Editing a minibinder against a deazaflavin-dependent nitroreductase

The binder covered a largely hydrophobic surface of this actinomycete enzyme, where methionine-rich loops, a strand and an aromatic stretch of helix lay among several arginines. Both the structures and the effects on binding came from computational prediction, and nothing was measured.

Target sequence: MTTEQRNALNQQVIDQFREQGGTGPIGEMMHADRMVLLTHTGARTGTRRTTPMGFWRLDGDRVCVVASNMGAVHAPDWYHNVVAHPEVTVELGAERYAATAVPVTGAERDRLWAELLTAAPFFADHEKQAGRTIPLVELRRRP

Starting binder: MTKKEKIKKALKKIEKDIEMELDFILFFILEYGESDDDEDEEEVIERAKKKYFKLMIKLKIVRWLLKQ

Predicted complex (target, then binder):
Amino acid sequence: MTTEQRNALNQQVIDQFREQGGTGPIGEMMHADRMVLLTHTGARTGTRRTTPMGFWRLDGDRVCVVASNMGAVHAPDWYHNVVAHPEVTVELGAERYAATAVPVTGAERDRLWAELLTAAPFFADHEKQAGRTIPLVELRRRP
Amino acid sequence: MTKKEKIKKALKKIEKDIEMELDFILFFILEYGESDDDEDEEEVIERAKKKYFKLMIKLKIVRWLLKQ
């Protein structure tokens, strides 16, 4: 699959998510209910990009995304983008809102990570493979 | 809860865990499609595709077991 093919599929997922109001099935394998659309600014380029990604509600209702990069040694580009430019736009269900991307650190990160692993145990494998602490990022709603 | 009910509950948990990981792999592959950058993405993408394949086989087996 070429980069152009992946970009086209990405846009199709985004379009479908928006058409369905962020609920229901997308294709055979994806569900809009299990993803957010994150609009973030390239750390080097300044170009805005919208990326579909899985999310988890932790500690009640804190919306979090996980920068595991499938256990690769380096974090994904979107993580570096939100560290450089923490003001993002989140689309979740039928809502679209401004948010601040806040990496969770220390004991609070460890507590939320343990909760995450009950819902998504495969992240433990990613952390072992990466040999690093996987960033957990809260998408904190802004008024 | 009976032994049979505990086994079914465990299999449903495994099914959901696999489905969630498959979703994550698809999002990961889509994410990698737009970089201004280049390149050792081929190895990372190929590992993701292999993992996807193995998980699909495992999912089919788990779903078959749930039907029994």

The binder's first helix lay across target M29, M30, M70, F122 and F123, and the following loop reached target D77. Each design was made from the best so far, the incumbent, and its edits were carried forward only if it took that place.

1. K13E and E21Q were made together. Binder K13 had hydrogen-bonded to the backbone of target T118, and E21 had rested against target F122. Predicted affinity was about unchanged. Q21 still met F122, while E13 found no steady partner, so the T118 bond appeared dispensable.

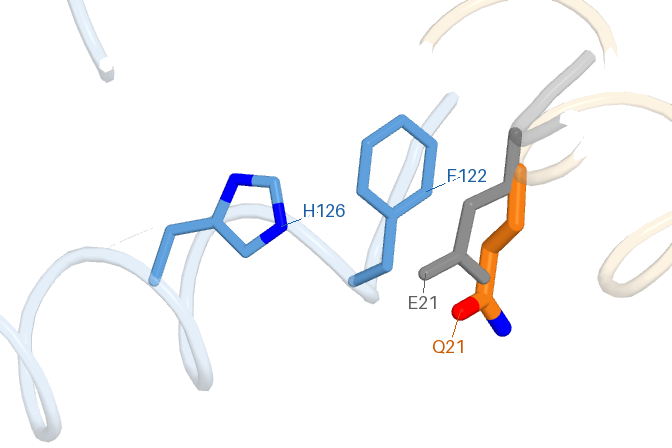
E21Q beside target F122 and H126, with the old side chain gray, the new one orange and target residues blue. Here and below, any dashes link polar atoms that lie close in one sampled model; some don't hold up in repeat predictions, and the text doesn't count them.

2. F24E and E31Q both altered the first helix. Binder F24 had touched target M70, F122, F123 and H126, while E31 had met target T51 and hydrogen-bonded to W78. Predicted affinity rose sharply, and this design became the incumbent. E24 kept F122 and F123. Q31 kept T51 and traded W78 for a hydrogen bond to the backbone of target P52, which binder F27 now also touched. Shedding bulk at 24 or charge at 31 may have seated the helix better, but their shares could not be separated.

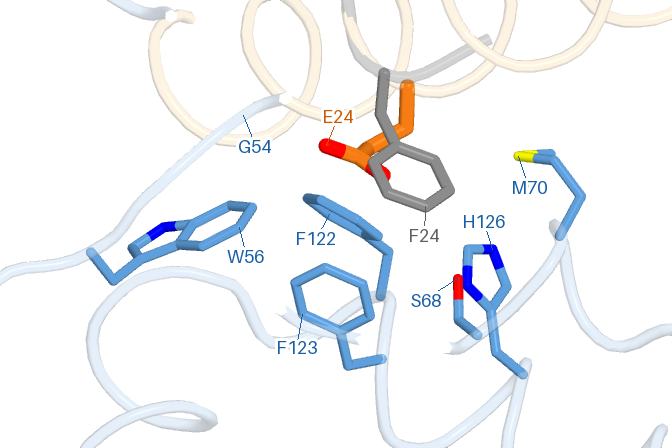
F24E among target M70, F122, F123 and H126.

3. Binder M20, against target F122, and F27, against target M30, M35, P52, M53 and G54, were changed by M20L and F27I. The design ranked lower. I27 retained only M35 and M53, L20 moved to target R34, and binder D23 lost its salt bridge to that arginine. Isoleucine probably filled the broad aromatic site poorly, though either edit could have been responsible.

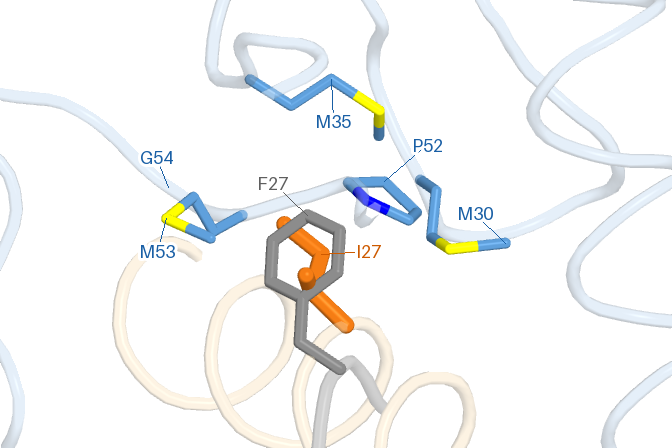
F27I with target M30, M35, P52, M53 and G54.

4. K13L removed the lysine bonded to target T118, and E34D shortened a loop glutamate that paired with target R49 near the like-charged D77. The calculation showed no real preference. Neither new residue held a steady contact. Losing an attraction and a repulsion together may have evened out at 34.

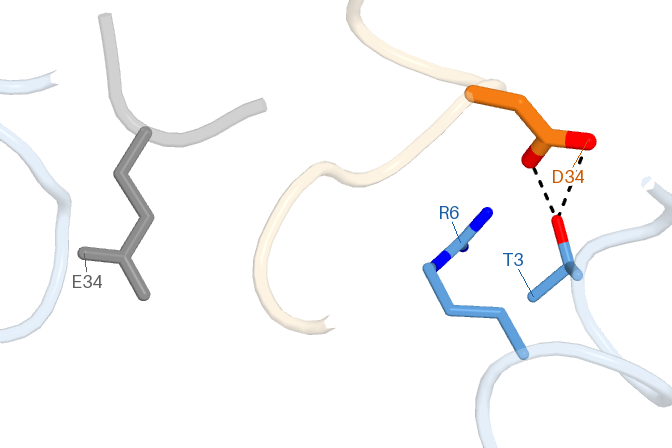
E34D near target T3 and R6, with the old binder laid onto the new pose.

5. E21A and Y52V trimmed the side chains touching target F122 and, from the binder's second helix, target M29. Predicted affinity fell. Both smaller residues kept those partners, so the contacts offered little explanation. Reduced surface coverage or lost polarity may have mattered.

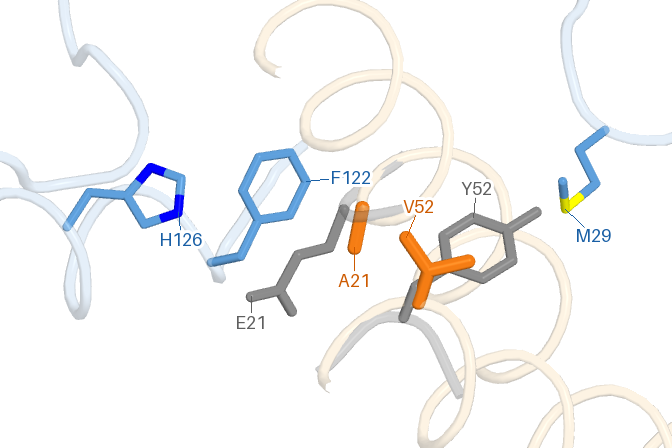
E21A and Y52V with target M29, F122 and H126.

6. L30F alone enlarged a leucine lying against target L9 and M30. It underperformed in silico. The ring kept both partners and reached target V13, but the salt bridge from binder E41 to target R6 disappeared, as did the T118 bond. A rigid ring may have crowded this site and disturbed the fit elsewhere.

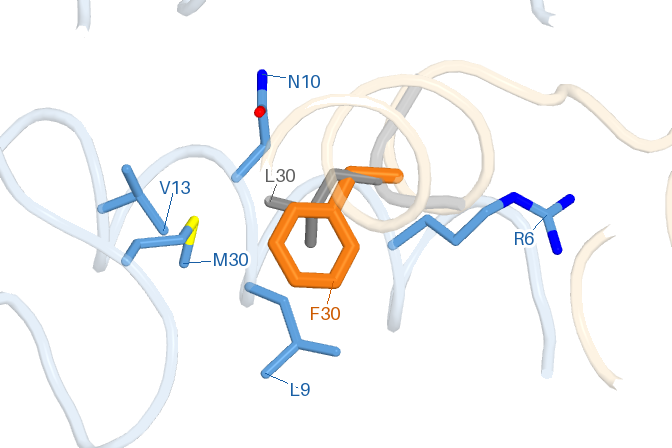
L30F among target R6, L9, N10, V13 and M30.

7. L26G removed a side chain that touched target M29 and M30, while F27Y added a hydroxyl to the ring spanning target M30, M35 and P52 to G54. The ranking held about level. G26 had no steady contact, but Y27 preserved all the ring's partners. This suggested that an aromatic suited 27 and that L26 was less essential.

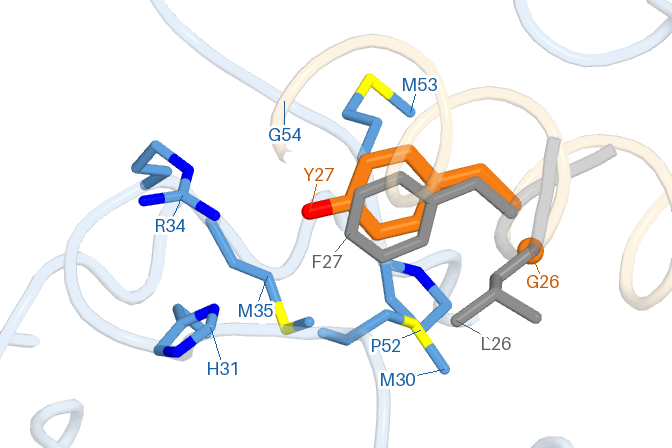
F27Y and L26G with target M30, R34, M35, P52, M53 and G54.

8. Q31M replaced the glutamine at target T51 and P52, and K51E reversed the charge of a second-helix lysine touching target M70. Predicted affinity stayed much the same. Binder M31 kept T51 without the backbone hydrogen bond, and E51 lost steady contact. That bond therefore seemed unlikely to explain the gain in design 2 by itself.

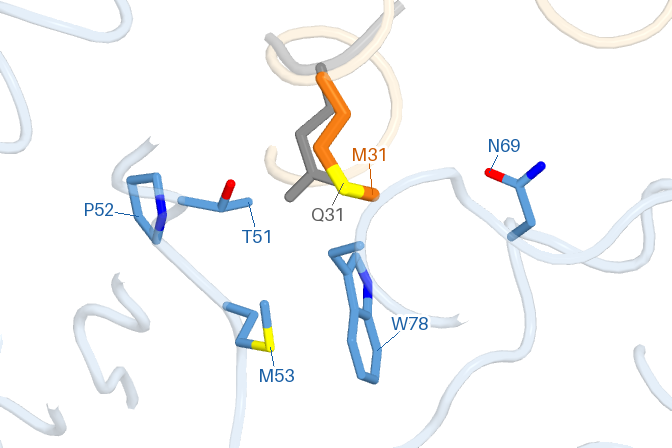
Q31M near target T51, P52, M53, N69 and W78.

9. E21Y and Q31L put more hydrophobic side chains where the incumbent met target F122 and target T51 and P52. The calculation disfavored the pair. Y21 added target M70, while L31 left T51 to lie against target N10, M30 and P52, and binder F27 lost target M30. Branched leucine may have intruded on the ring's site as methionine had not, although tyrosine could also have carried a cost.

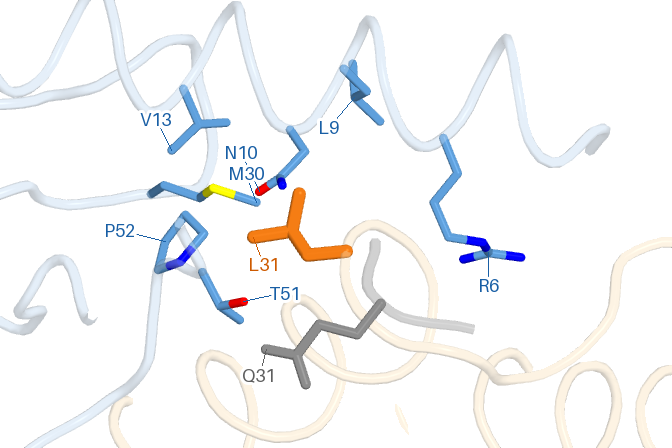
Q31L among target N10, M30, T51 and P52.

10. K13E, again removing the lysine at target T118, accompanied E24I at target F122 and F123. Predicted affinity was lower. I24 kept both rings and added target W56, but the binder shifted and lost its contacts with target P121 and, through E41, R6. Since K13E had been tolerated in design 1, suspicion fell on isoleucine. Glutamate may suit this spot by laying its methylenes against the rings while keeping its charge in water.

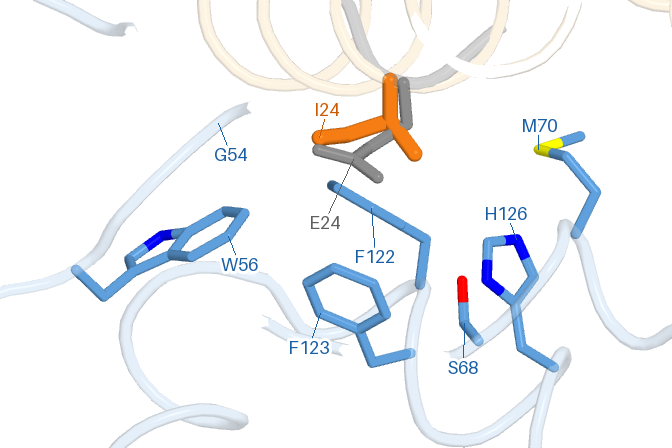
E24I with target W56, M70, F122 and F123.

11. I25Q and F28P changed neighboring helix residues that both touched target M70, with F28 also meeting N69. The design ranked far lower. Both replacements still reached M70, but N69 was lost and the binder changed position. Proline lacks the backbone NH that a helix needs and probably distorted it, though the loss of hydrophobic side chains may have contributed.

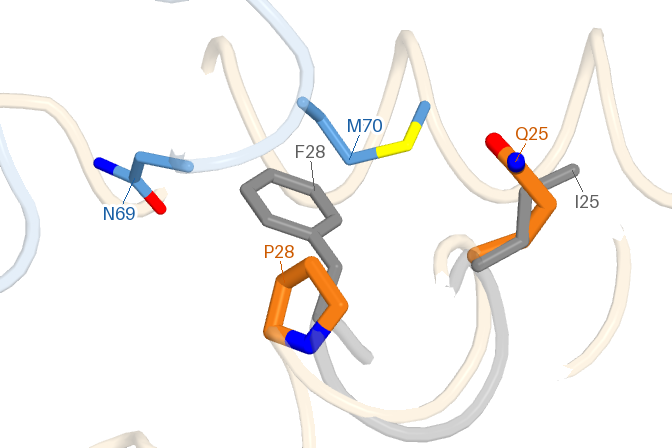
F28P and I25Q beside target N69 and M70.

12. E21D shortened the acid resting on target F122. Predicted affinity hardly moved. D21 kept the contact, suggesting that exact length mattered little for a polar residue here.

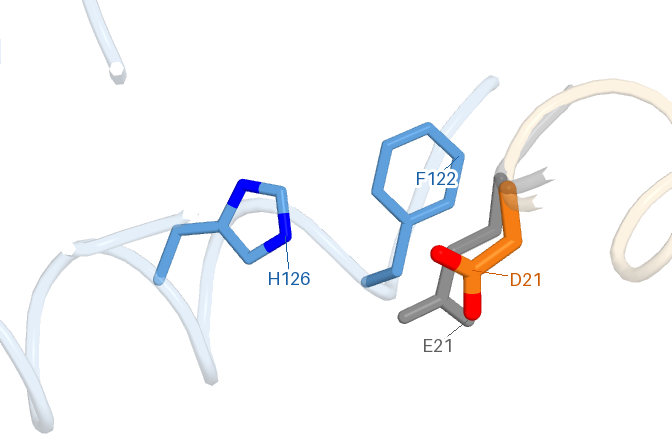
E21D beside target F122 and H126.

13. I29S replaced a residue that only grazed target R6, and E34Y replaced the glutamate near target R49 and D77. The design ranked about even with the incumbent. In a shifted pose, S29 made a backbone hydrogen bond with R6 and Y34 met target M1, while binder E41 lost R6. This edge of the interface appeared to accept alternative arrangements.

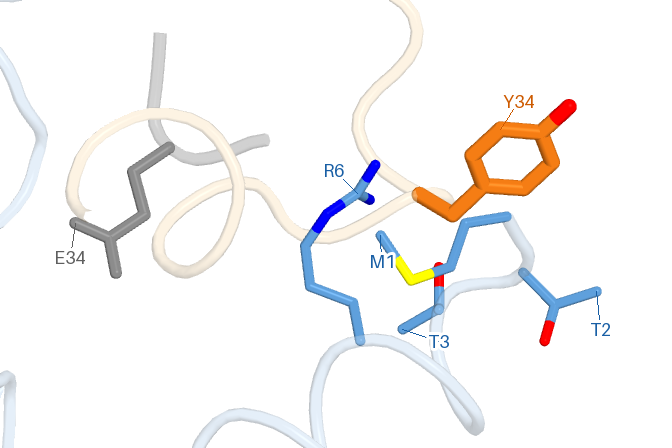
E34Y near target M1, T2, T3 and R6, with the old binder laid onto the new pose.

14. D17S changed an aspartate that lay against target P121. It outperformed the incumbent in silico and took its place. S17 only brushed target A119, A120, P121 and F122, and binder E34 no longer sat close to target D77. With no firm new contact, the gain may have come from removing a charge beside a nonpolar patch.

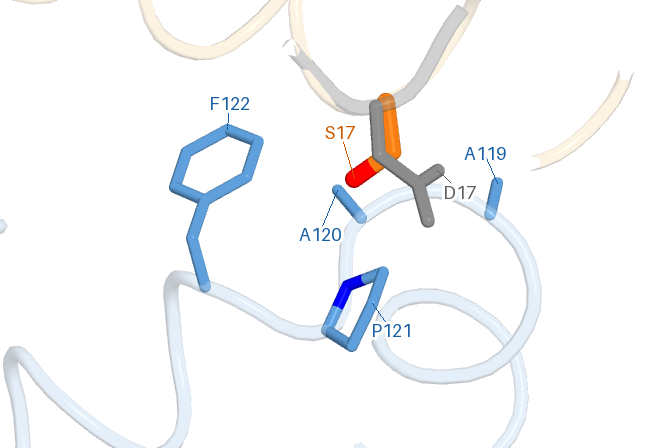
D17S beside target A119, A120, P121 and F122.

15. E21I placed a branched hydrocarbon where glutamate touched target F122. Predicted affinity fell. I21 kept that contact and binder M20 gained target A120, so lost contacts were not the explanation. Glutamine and aspartate had been tolerated at 21, whereas designs with alanine, tyrosine or isoleucine ranked lower, suggesting a partly exposed site suited to a polar, nonaromatic residue.

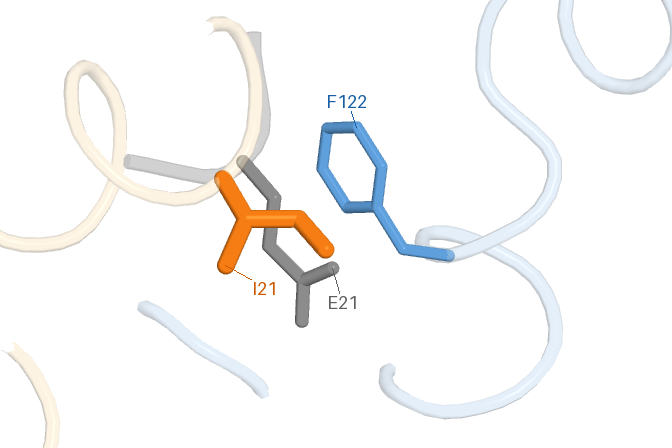
E21I beside target F122.

16. L30M changed the leucine against target L9 and M30, and D40N neutralized a loop residue with no steady target contact. The calculation rated the design about equal to the incumbent. The methionine kept both partners and added target V13, and binder Q31 hydrogen-bonded to target N10. Phenylalanine had also reached V13, so flexibility probably explained why methionine was better tolerated.

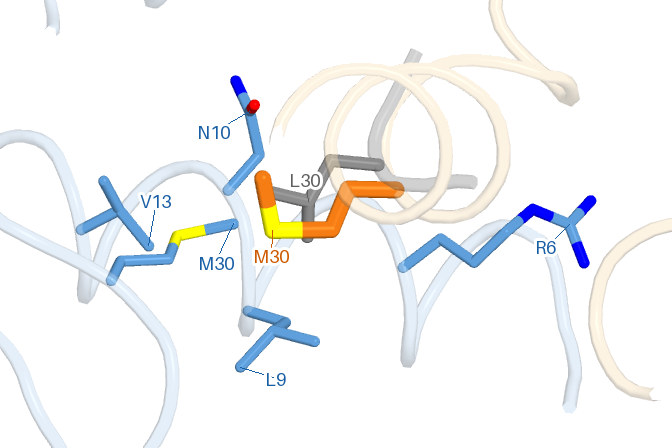
L30M among target R6, L9, N10, V13 and M30.

Design 14 was the best overall, carrying D17S, F24E and E31Q. It ranked far above the start, and its interface was predicted with confidence.

Final binder: MTKKEKIKKALKKIEKSIEMELDEILFFILQYGESDDDEDEEEVIERAKKKYFKLMIKLKIVRWLLKQ

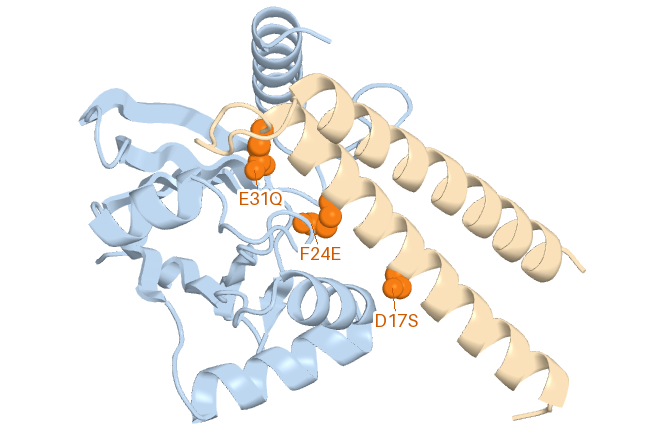
The final complex, with the target pale blue, the binder pale orange and side chains that differ from the start as orange spheres.

The predictions favored an unbroken first helix with a hydrophobic center. They supported an aromatic at binder 27 over target M30, M35 and P52 to G54, leucine or methionine at 30 against target L9 and M30, and keeping I25 and F28 at target M70. Toward target P121 to F123, they favored polar side chains: serine at 17, an acid or glutamine at 21, and glutamate at 24. Glutamine at 31 was part of the largest predicted gain, though methionine was tolerated. Salt bridges to target R6, R34 and R49 lined the modelled rim, but those to R6 and R49 could be lost at little predicted cost.

The clearest things to avoid, by calculation, were isoleucine at 21 and phenylalanine at 30. Paired edits also cast doubt on isoleucine at 24 or 27, leucine at 31 and especially proline at 28. Extra hydrophobic contact did not reliably raise predicted affinity, even on this largely hydrophobic surface.